# Substitutions in a minibinder against a thioredoxin-like fold protein

The target is a thioredoxin-like fold domain-containing protein from a Flavobacteriales bacterium.

Target sequence: MRKSILLFSILIVSFTSFSQGSKQNRVNWISLERAQEYSKKYDQNILLFFYKPNCEYCDKMKKETISDPEVVNLINSNFLPVKINGYTKDTIVFNDKIFGNQQPVKDGSNWRHDFYFEYARYKNGIITPTFVVFNPNLEKVTQFTGYQPKIQFLRGIKRFIK

Starting minibinder, the first baseline: MLSESEQRYERRREKARKLARALYQHPEAREDEEFEGMDEEEIIEQYANMFMQLLYDGDPQDLELFLNSFSAEVAQDLRQLIRLLFAQQ

This is the structural model for those sequences.
Amino acid sequence: MRKSILLFSILIVSFTSFSQGSKQNRVNWISLERAQEYSKKYDQNILLFFYKPNCEYCDKMKKETISDPEVVNLINSNFLPVKINGYTKDTIVFNDKIFGNQQPVKDGSNWRHDFYFEYARYKNGIITPTFVVFNPNLEKVTQFTGYQPKIQFLRGIKRFIK
Amino acid sequence: MLSESEQRYERRREKARKLARALYQHPEAREDEEFEGMDEEEIIEQYANMFMQLLYDGDPQDLELFLNSFSAEVAQDLRQLIRLLFAQQ
């Protein structure tokens, strides 16, 4: 008799916790590792967002364009979204290659991750924010460099919806 | 209407657009895979997006690396315009 009450109480706690955690109108960021797995499995493009610390226009991008409900819905429905801190010290594995943070630290400078250096460049300069689209073969198909206002961003990413 | 932060953003964006329009006048600046399917105004706005970061929110070395990726004539033209725009208060 009391065993049934305990099972019911467990279910209630589980449902209330789950219900409370899912009310956000946000991009559903996943890890790069999971995005690579799902991209191949489900034939879906990866949308990769590069940012860095103390980046005013990265923060503006997060607060405005990629918090807009229409943008959020489009990204979550059509892409595998990943965000990467360009100054991370973590090892990154992408397309069976290993990337580290090997750039020398100048006096007071943050290191640029090798993955960030490889994919967040426009010509020879690194610009953040930057979005990169990878296809299921993990090939770069386009990039959106710099802060992207809503209308420009929507127009741009819609061309790469599968 | 606009806050001080929004007014600052719009002033910065105006300068970024002036640079983007000047860059667009050079044929080599119009040819890029990133601009596929874009018209003139769209390309100018993409360059303005880049200049917002390169001028106000990036490492100084990245502006020089960006400019040096173009021909010397284009790079010099833009450096002169940057000096003009930032010498005026």

Every structure and every effect described here is the output of a structure prediction model; no binding was measured.

1. The first design makes one substitution, M to E at position 38, in a loop of the binder. In the baseline, M38 only grazes the target's R159. The design is computed to be neither favorable nor unfavorable, coming out level with the baseline, which stays as it was. The new E38 forms a salt bridge with the target's R159, as expected when an acid meets a base. Elsewhere, however, the binder's Q46 loses its hydrogen bonds to the target's Q148 and Q152, and these losses may offset the gain.

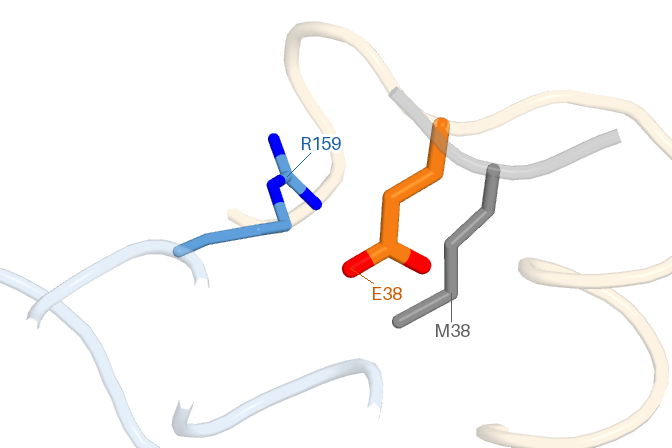
Close-up of M38E, with the original side chain in gray, the new one in orange and the target's R159 in blue. Here and below, any dashes link polar atoms that lie close in one sampled model; a bond that most other predictions lack is treated as absent in the text.

2. This design combines four substitutions: D to K at position 32, D to K at position 57, D to F at position 59 and L to Q at position 65. In the baseline, D32 sits in a loop, hydrogen-bonded to the target's Y122 and salt-bridged to its K123. D57, in helix 2, lies against the target's C55, E56 and Y57, and its side chain hydrogen-bonds to the backbone of E56 and Y57. D59, in a loop, forms a salt bridge with the target's R112, and L65, in helix 3, rests on its N124. The design is a far poorer predicted binder, and the baseline is kept. The model does not place this variant reliably on the target, so no new contacts can be read. A likely contributor is charge, since three acids are removed and two of them face basic target residues, but the four changes cannot be separated.

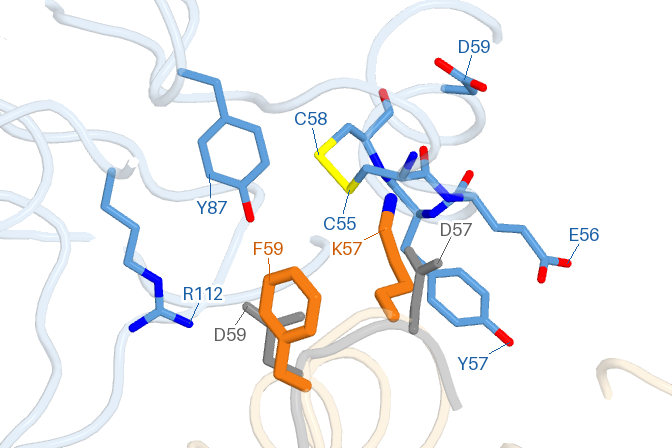
Close-up of D57K and D59F, laid onto the earlier design's pose, near the target's E56, Y57 and R112.

3. Here Y becomes F at position 9, in helix 1. The baseline's Y9 lies against the target's Y57 and K60. The substitution is predicted to strengthen binding, so F9 is carried forward into a new baseline. F9 keeps both neighbors and adds contact with the target's Y147. Nothing in the earlier pose shows the tyrosine's hydroxyl bonded to the target, so a plausible reading is that this spot rewards a purely nonpolar aromatic ring.

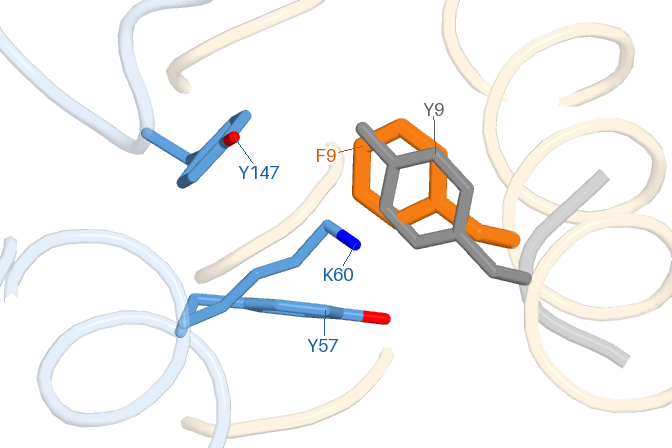
Close-up of Y9F beside the target's Y57, K60 and Y147.

4. Now E is replaced by S at position 42, in helix 2. E42 forms a salt bridge with the target's R155. The change is computed to be unfavorable, and E42 is retained. S42 only brushes R155, and the binder's E34 also loses its salt bridge with the target's K140. Serine carries no charge to pair with arginine, which probably explains at least part of the decline.

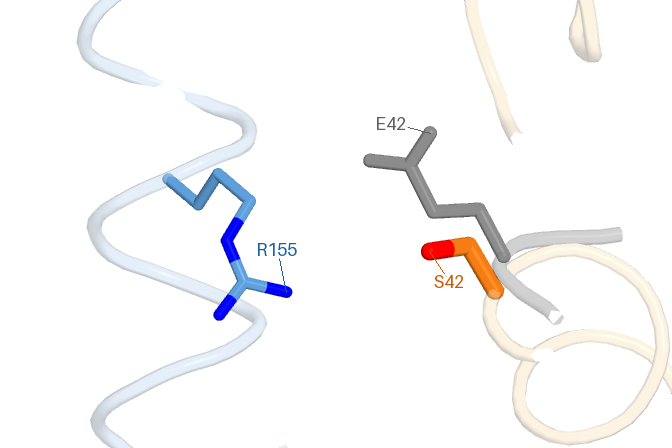
Close-up of E42S and the target's R155.

5. The substitution is F to M at position 35, in a loop, where the phenylalanine rests against the target's Y122. This design is a poorer predicted binder than the baseline, which does not change. M35 hardly reaches Y122. The binder's E34 and Q46 pick up hydrogen bonds around the target's T145, but E34 gives up its salt bridge with K140. The loss of a ring facing the aromatic Y122 is the simplest explanation, though the shifts nearby may matter too.

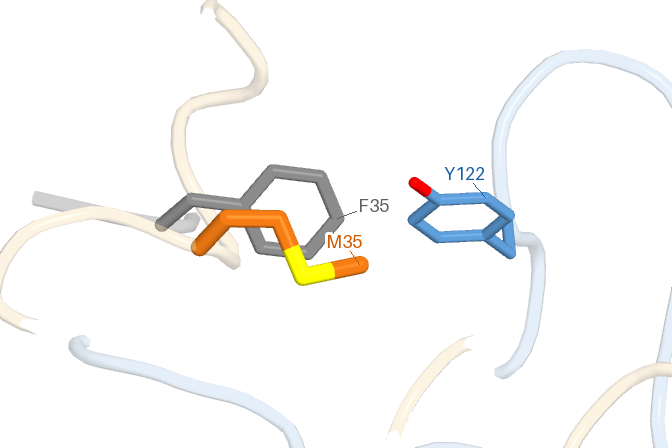
Close-up of F35M and the target's Y122.

6. Four substitutions are made together: F to L at position 35, D to N at position 62, F to R at position 66 and F to Y at position 70. F35 rests against the target's Y122. In helix 3, D62 forms a salt bridge with the target's R112, touches G125 and I126, and hydrogen-bonds to the backbone of I126, while F66 covers Y122 and K123. F70, in a loop, lies on K123. Together the changes are predicted to weaken binding severely, and none is adopted. The model finds no dependable placement for the variant, so its contacts cannot be compared. Putting R66 near the target's K123 would bring two positive charges together, a possible part of the problem, but the design does not show which change does the harm.

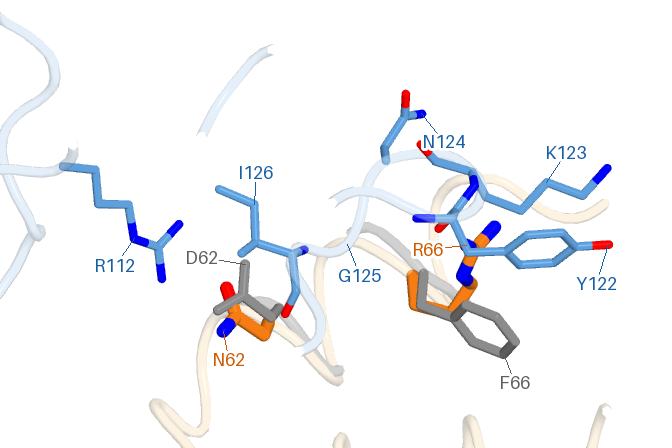
Close-up of F66R and D62N, laid onto the earlier design's pose, near the target's R112, Y122, K123 and I126.

7. At position 69, in helix 3, S is exchanged for Q. The serine lies against the target's K123. The longer side chain is computed to be unfavorable, and S69 stays in the baseline. Q69 still lies against K123, so the contacts at this position do not account for the result. The recorded differences are elsewhere: the binder's E34 loses its salt bridge with the target's K140, and F35 no longer rests on Y122.

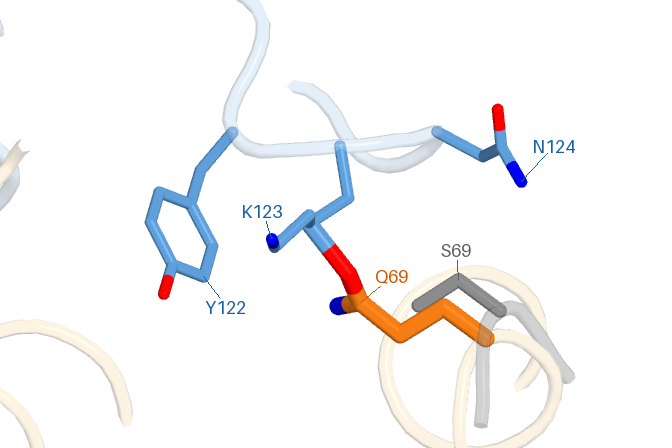
Close-up of S69Q near the target's Y122, K123 and N124.

8. This design changes D to M at position 57, in helix 2. D57 touches the target's C55, E56 and Y57, and its side chain hydrogen-bonds to the backbone of E56 and Y57, although its negative charge also lies close to that of E56. The substitution is predicted to weaken binding, and the baseline keeps D57. M57 still touches E56 and Y57 but makes neither hydrogen bond. Methionine removes the like-charge clash, yet the design is still worse, which suggests that the polar bonds to the target's backbone are worth more here than relief from that clash.

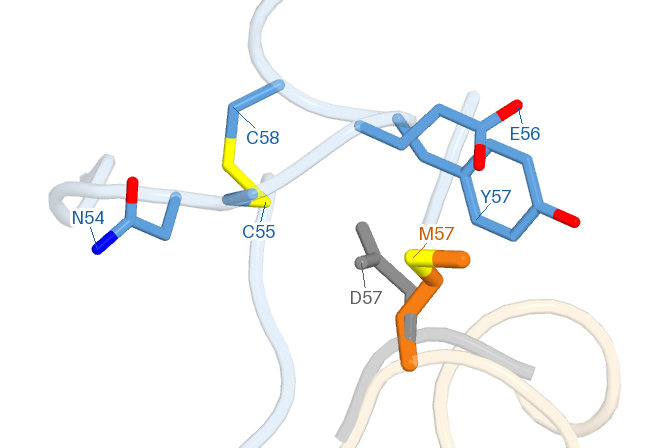
Close-up of D57M near the target's C55, E56 and Y57.

9. Next to it in sequence, position 56 of helix 2 goes from Y to M. Y56 lies against the target's Y57. The result is a poorer predicted binder, and Y56 remains. M56 merely grazes Y57, and contacts made from helix 1 are lost as well: R8 with the target's E56, F9 with Y147, and the hydrogen bond from R12 to Y57. Losing an aromatic partner for the target's Y57 is a reasonable explanation, with the helix 1 losses perhaps adding to it.

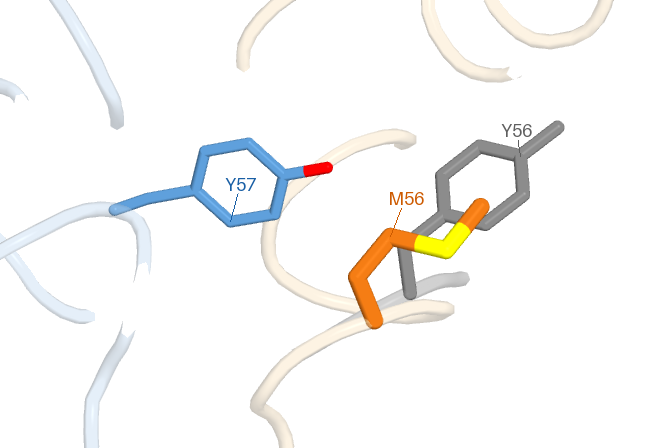
Close-up of Y56M and the target's Y57.

10. The substitution here is E to Y at position 45, in helix 2, where the glutamate just reaches the target's Q152. It is computed to be unfavorable, so E45 is kept. Y45 actually gains contact, lying against the target's P149 and Q152. At the same time, the binder's Q46 and N49 both lose their hydrogen bonds to Q152, and F35 loses its contact with Y122. The bulky ring may cost more in neighboring polar bonds than it returns in new surface.

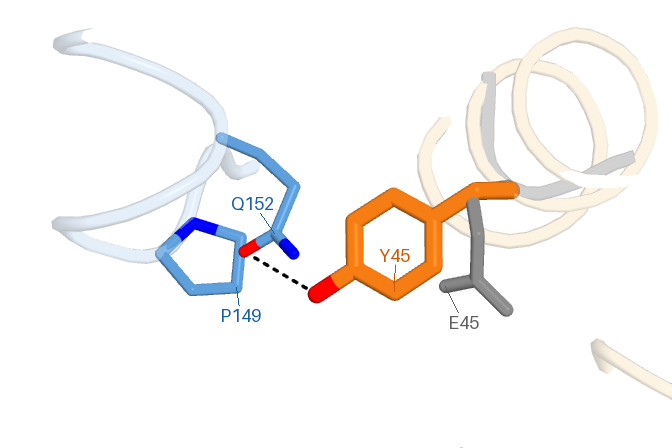
Close-up of E45Y near the target's P149 and Q152.

11. In helix 2, Q becomes S at position 53. Q53 lies on the target's I127 and T128, and its side chain hydrogen-bonds to the backbone of T128. The design is a better predicted binder, and S53 joins F9 in the new baseline. S53 gives up the contact with I127 but keeps the hydrogen bond to the backbone of T128 and adds one to the backbone of Y147. A short polar side chain seems to suit this backbone-lined spot. The binder's E34 also shifts, gaining hydrogen bonds at the target's T145 and losing its salt bridge with K140.

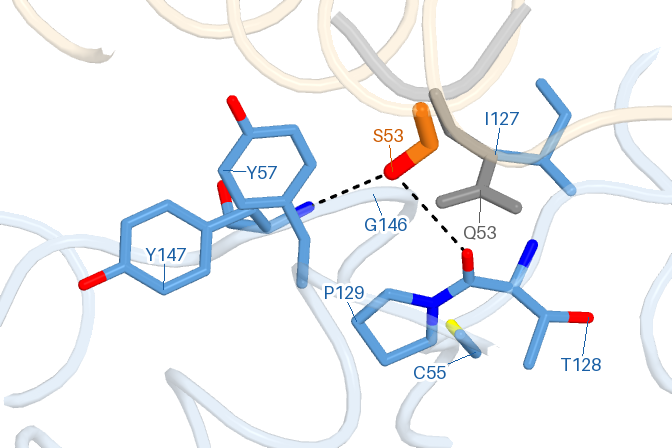
Close-up of Q53S near the target's I127, T128 and Y147.

12. At position 12, in helix 1, R is replaced by G. The arginine forms a salt bridge with the target's E56 and a hydrogen bond to its Y57. The substitution is predicted to weaken binding, and R12 stays. G12 makes no lasting contact with the target, and S53 also loses its hydrogen bond to the backbone of T128. Glycine has no side chain with which to answer the acidic E56, the most direct explanation available.

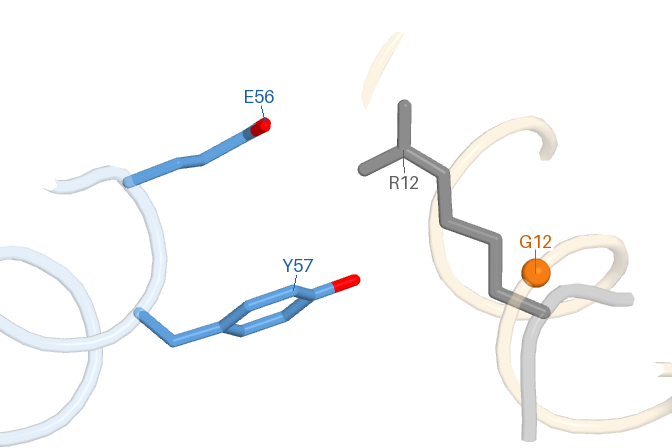
Close-up of R12G near the target's E56 and Y57.

13. This design turns Q into E at position 46, in helix 2. Q46 hydrogen-bonds to the backbone of the target's T145 and to the side chain of Q148. As a predicted binder the design is neither better nor poorer to any clear degree, and the baseline is unchanged. E46 hydrogen-bonds to the target's Q152 instead, while the binder's E34 exchanges its bonds at T145 for one to T142. One set of polar contacts appears to replace another.

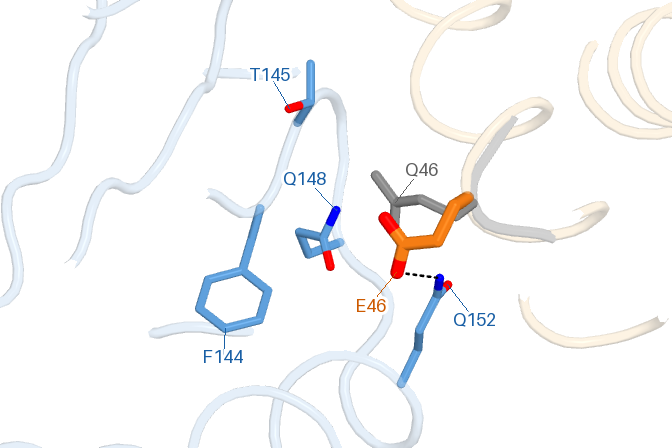
Close-up of Q46E near the target's T145, Q148 and Q152.

14. The substitution is Q to E at position 61, in helix 3, where the glutamine only skims the target's R112. Predicted binding is essentially unchanged, and the baseline remains as it was. E61 makes no stable contact with the target. An acid near an arginine might be expected to help, but here no salt bridge forms, which is consistent with the flat result.

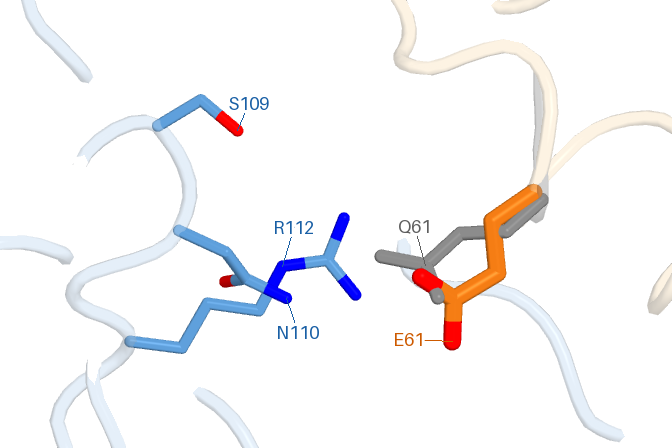
Close-up of Q61E near the target's R112.

15. Four aromatic substitutions arrive together: F to W at position 35, E to Y at position 45, M to Y at position 50 and F to Y at position 70. In the current baseline, F35 and E45 just reach the target's Y122 and Q152, respectively. M50, in helix 2, nestles against Y122, I127 and T145, and F70 lies on K123. The combination is computed to be strongly unfavorable, and the baseline stands. W35 still only touches Y122 lightly, Y45 covers P149 and Q152, Y50 keeps all three of M50's neighbors, and Y70 loses most of its contact with K123. The binder's D32 also lets go of Y122. These contacts do not explain so large a drop, and no single change can be blamed.

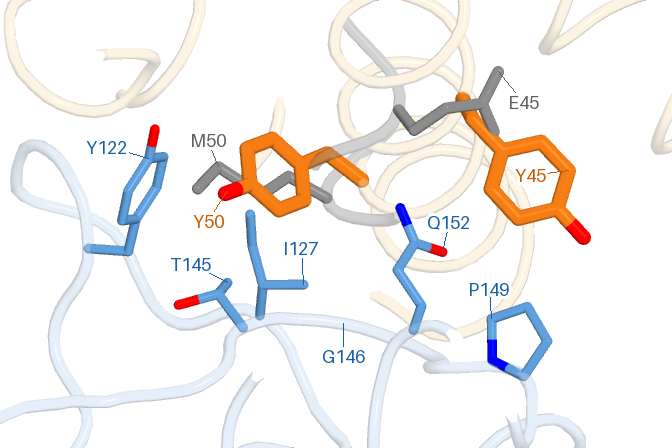
Close-up of M50Y and E45Y near the target's Y122, I127, T145 and P149.

16. This design brings together Q to E at position 61, L to A at position 65, L to M at position 67 and F to Y at position 70. In the baseline, Q61 skims the target's R112, L65 rests on N124, L67 has no steady contact with the target, and F70 lies on K123. The set is predicted to strengthen binding, so all four substitutions enter the new baseline. E61 lightly touches K106 and R112, A65 stays on N124, M67 remains without a steady contact, and Y70 still covers K123. The added bonds come from the unchanged S69, which now hydrogen-bonds to both the backbone and the side chain of the target's N124. The smaller A65 may leave room for this, though that is only an inference. Q61E alone made no clear difference earlier, but the shares of the other three cannot be separated.

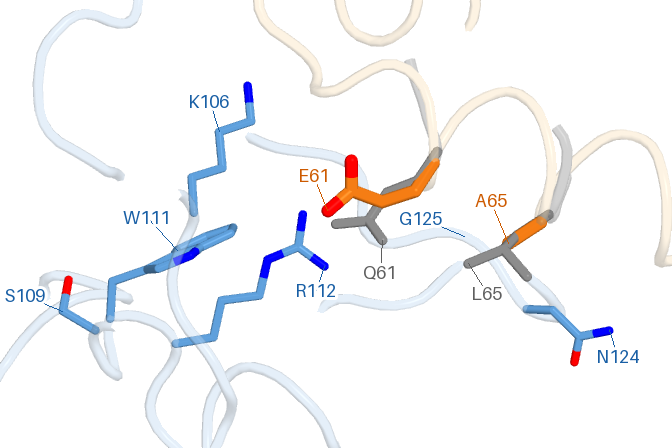
Close-up of Q61E and L65A near the target's K106, R112 and N124.

17. M changes to L at position 50, in helix 2. M50 lies against the target's Y122, I127 and T145. The design is a poorer predicted binder, and M50 is kept. L50 touches the same three residues, so its own contacts do not explain the decline. Around it, the binder's E34 and Q46 lose their hydrogen bonds at T145, while E34 gains a salt bridge with K140. The two side chains are similarly nonpolar, so a difference in shape may be what disturbs the neighbors.

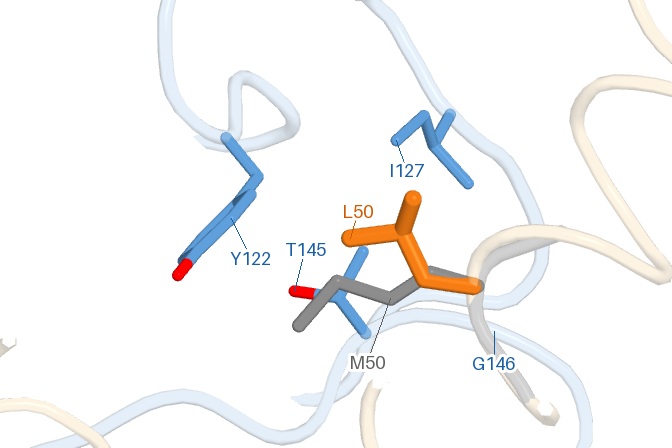
Close-up of M50L near the target's Y122, I127 and T145.

18. The four substitutions here are E to Q at position 36, Y to L at position 56, D to E at position 57 and Y to D at position 70. Position 36, in a loop, uses its backbone to hydrogen-bond to the target's R159. Y56 lies against Y57, D57 holds the backbone of E56 and Y57, and Y70 covers K123. The combination is predicted to weaken binding greatly, and the baseline is retained. Q36, L56 and E57 keep the listed contacts of the residues they replace, and D70 forms a salt bridge with K123. Elsewhere, R8 loses its salt bridge with the target's E56, and Q46 and S69 each lose a hydrogen bond to the target's backbone. These losses may contribute, but they do not clearly explain the size of the drop or identify the change responsible.

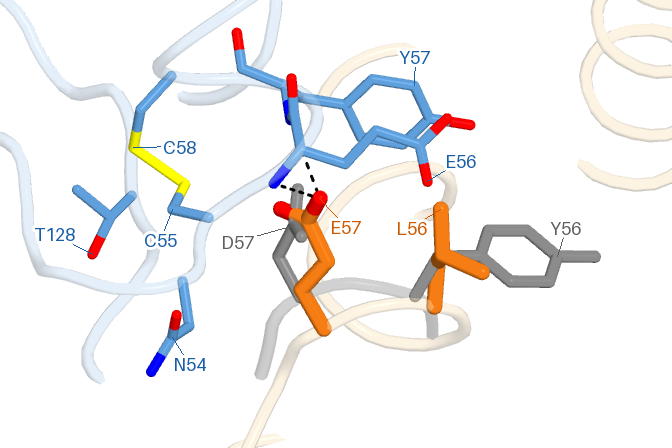
Close-up of D57E and Y56L near the target's C55, E56 and Y57.

The overall best is therefore the baseline carrying Y9F, Q53S, Q61E, L65A, L67M and F70Y. It is a far better predicted binder than the starting minibinder.

Final design: MLSESEQRFERRREKARKLARALYQHPEAREDEEFEGMDEEEIIEQYANMFMSLLYDGDPEDLEAFMNSYSAEVAQDLRQLIRLLFAQQ

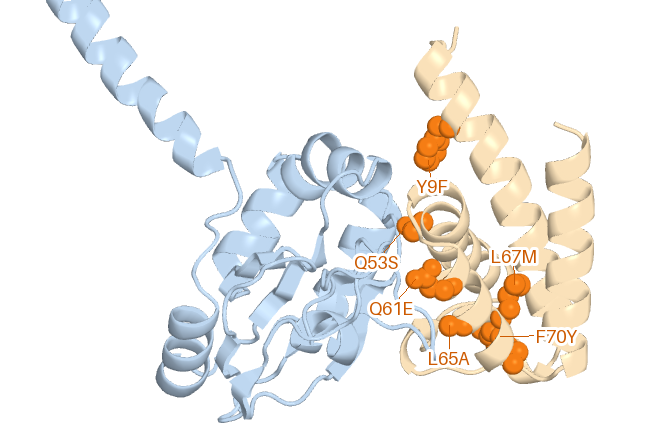
The whole final complex, with the target in pale blue, the binder in pale orange and the side chains that differ from the start as orange spheres.

What does this target want from a binder? Around its E56 and Y57, the predictions favor a nonpolar ring at position 9, arginine at position 12 and tyrosine at position 56. R8 also pairs with E56, but it was never varied. Position 57 favors a side chain that can hydrogen-bond to the target's backbone: methionine is poorer there, while lysine and glutamate were tried only in groups that fared badly.

In the middle of helix 2, position 50 favors methionine over leucine, and position 53 favors a short polar serine over glutamine. Position 42 calls for an acid to meet the target's R155. Position 46 tolerates either glutamine or glutamate, and position 45 is better left as glutamate than filled with tyrosine.

Near the target's Y122, K123 and N124, position 35 favors phenylalanine over methionine, and position 69 favors serine over glutamine. Alanine at position 65 and tyrosine at position 70 belong to a favorable set, but their separate value is unknown, and the same tyrosine also appears in two groups that did badly. The acids at positions 59 and 62 pair with the target's R112 and seem worth keeping, although they were replaced only in combinations.

The predictions advise against removing charges that pair with the target, trading away side chains that bond to its backbone, and adding bulk that unsettles neighboring polar contacts. A new contact is not enough by itself: E38 gains a salt bridge without a clear benefit, and Y45 gains surface but is still predicted to bind less well.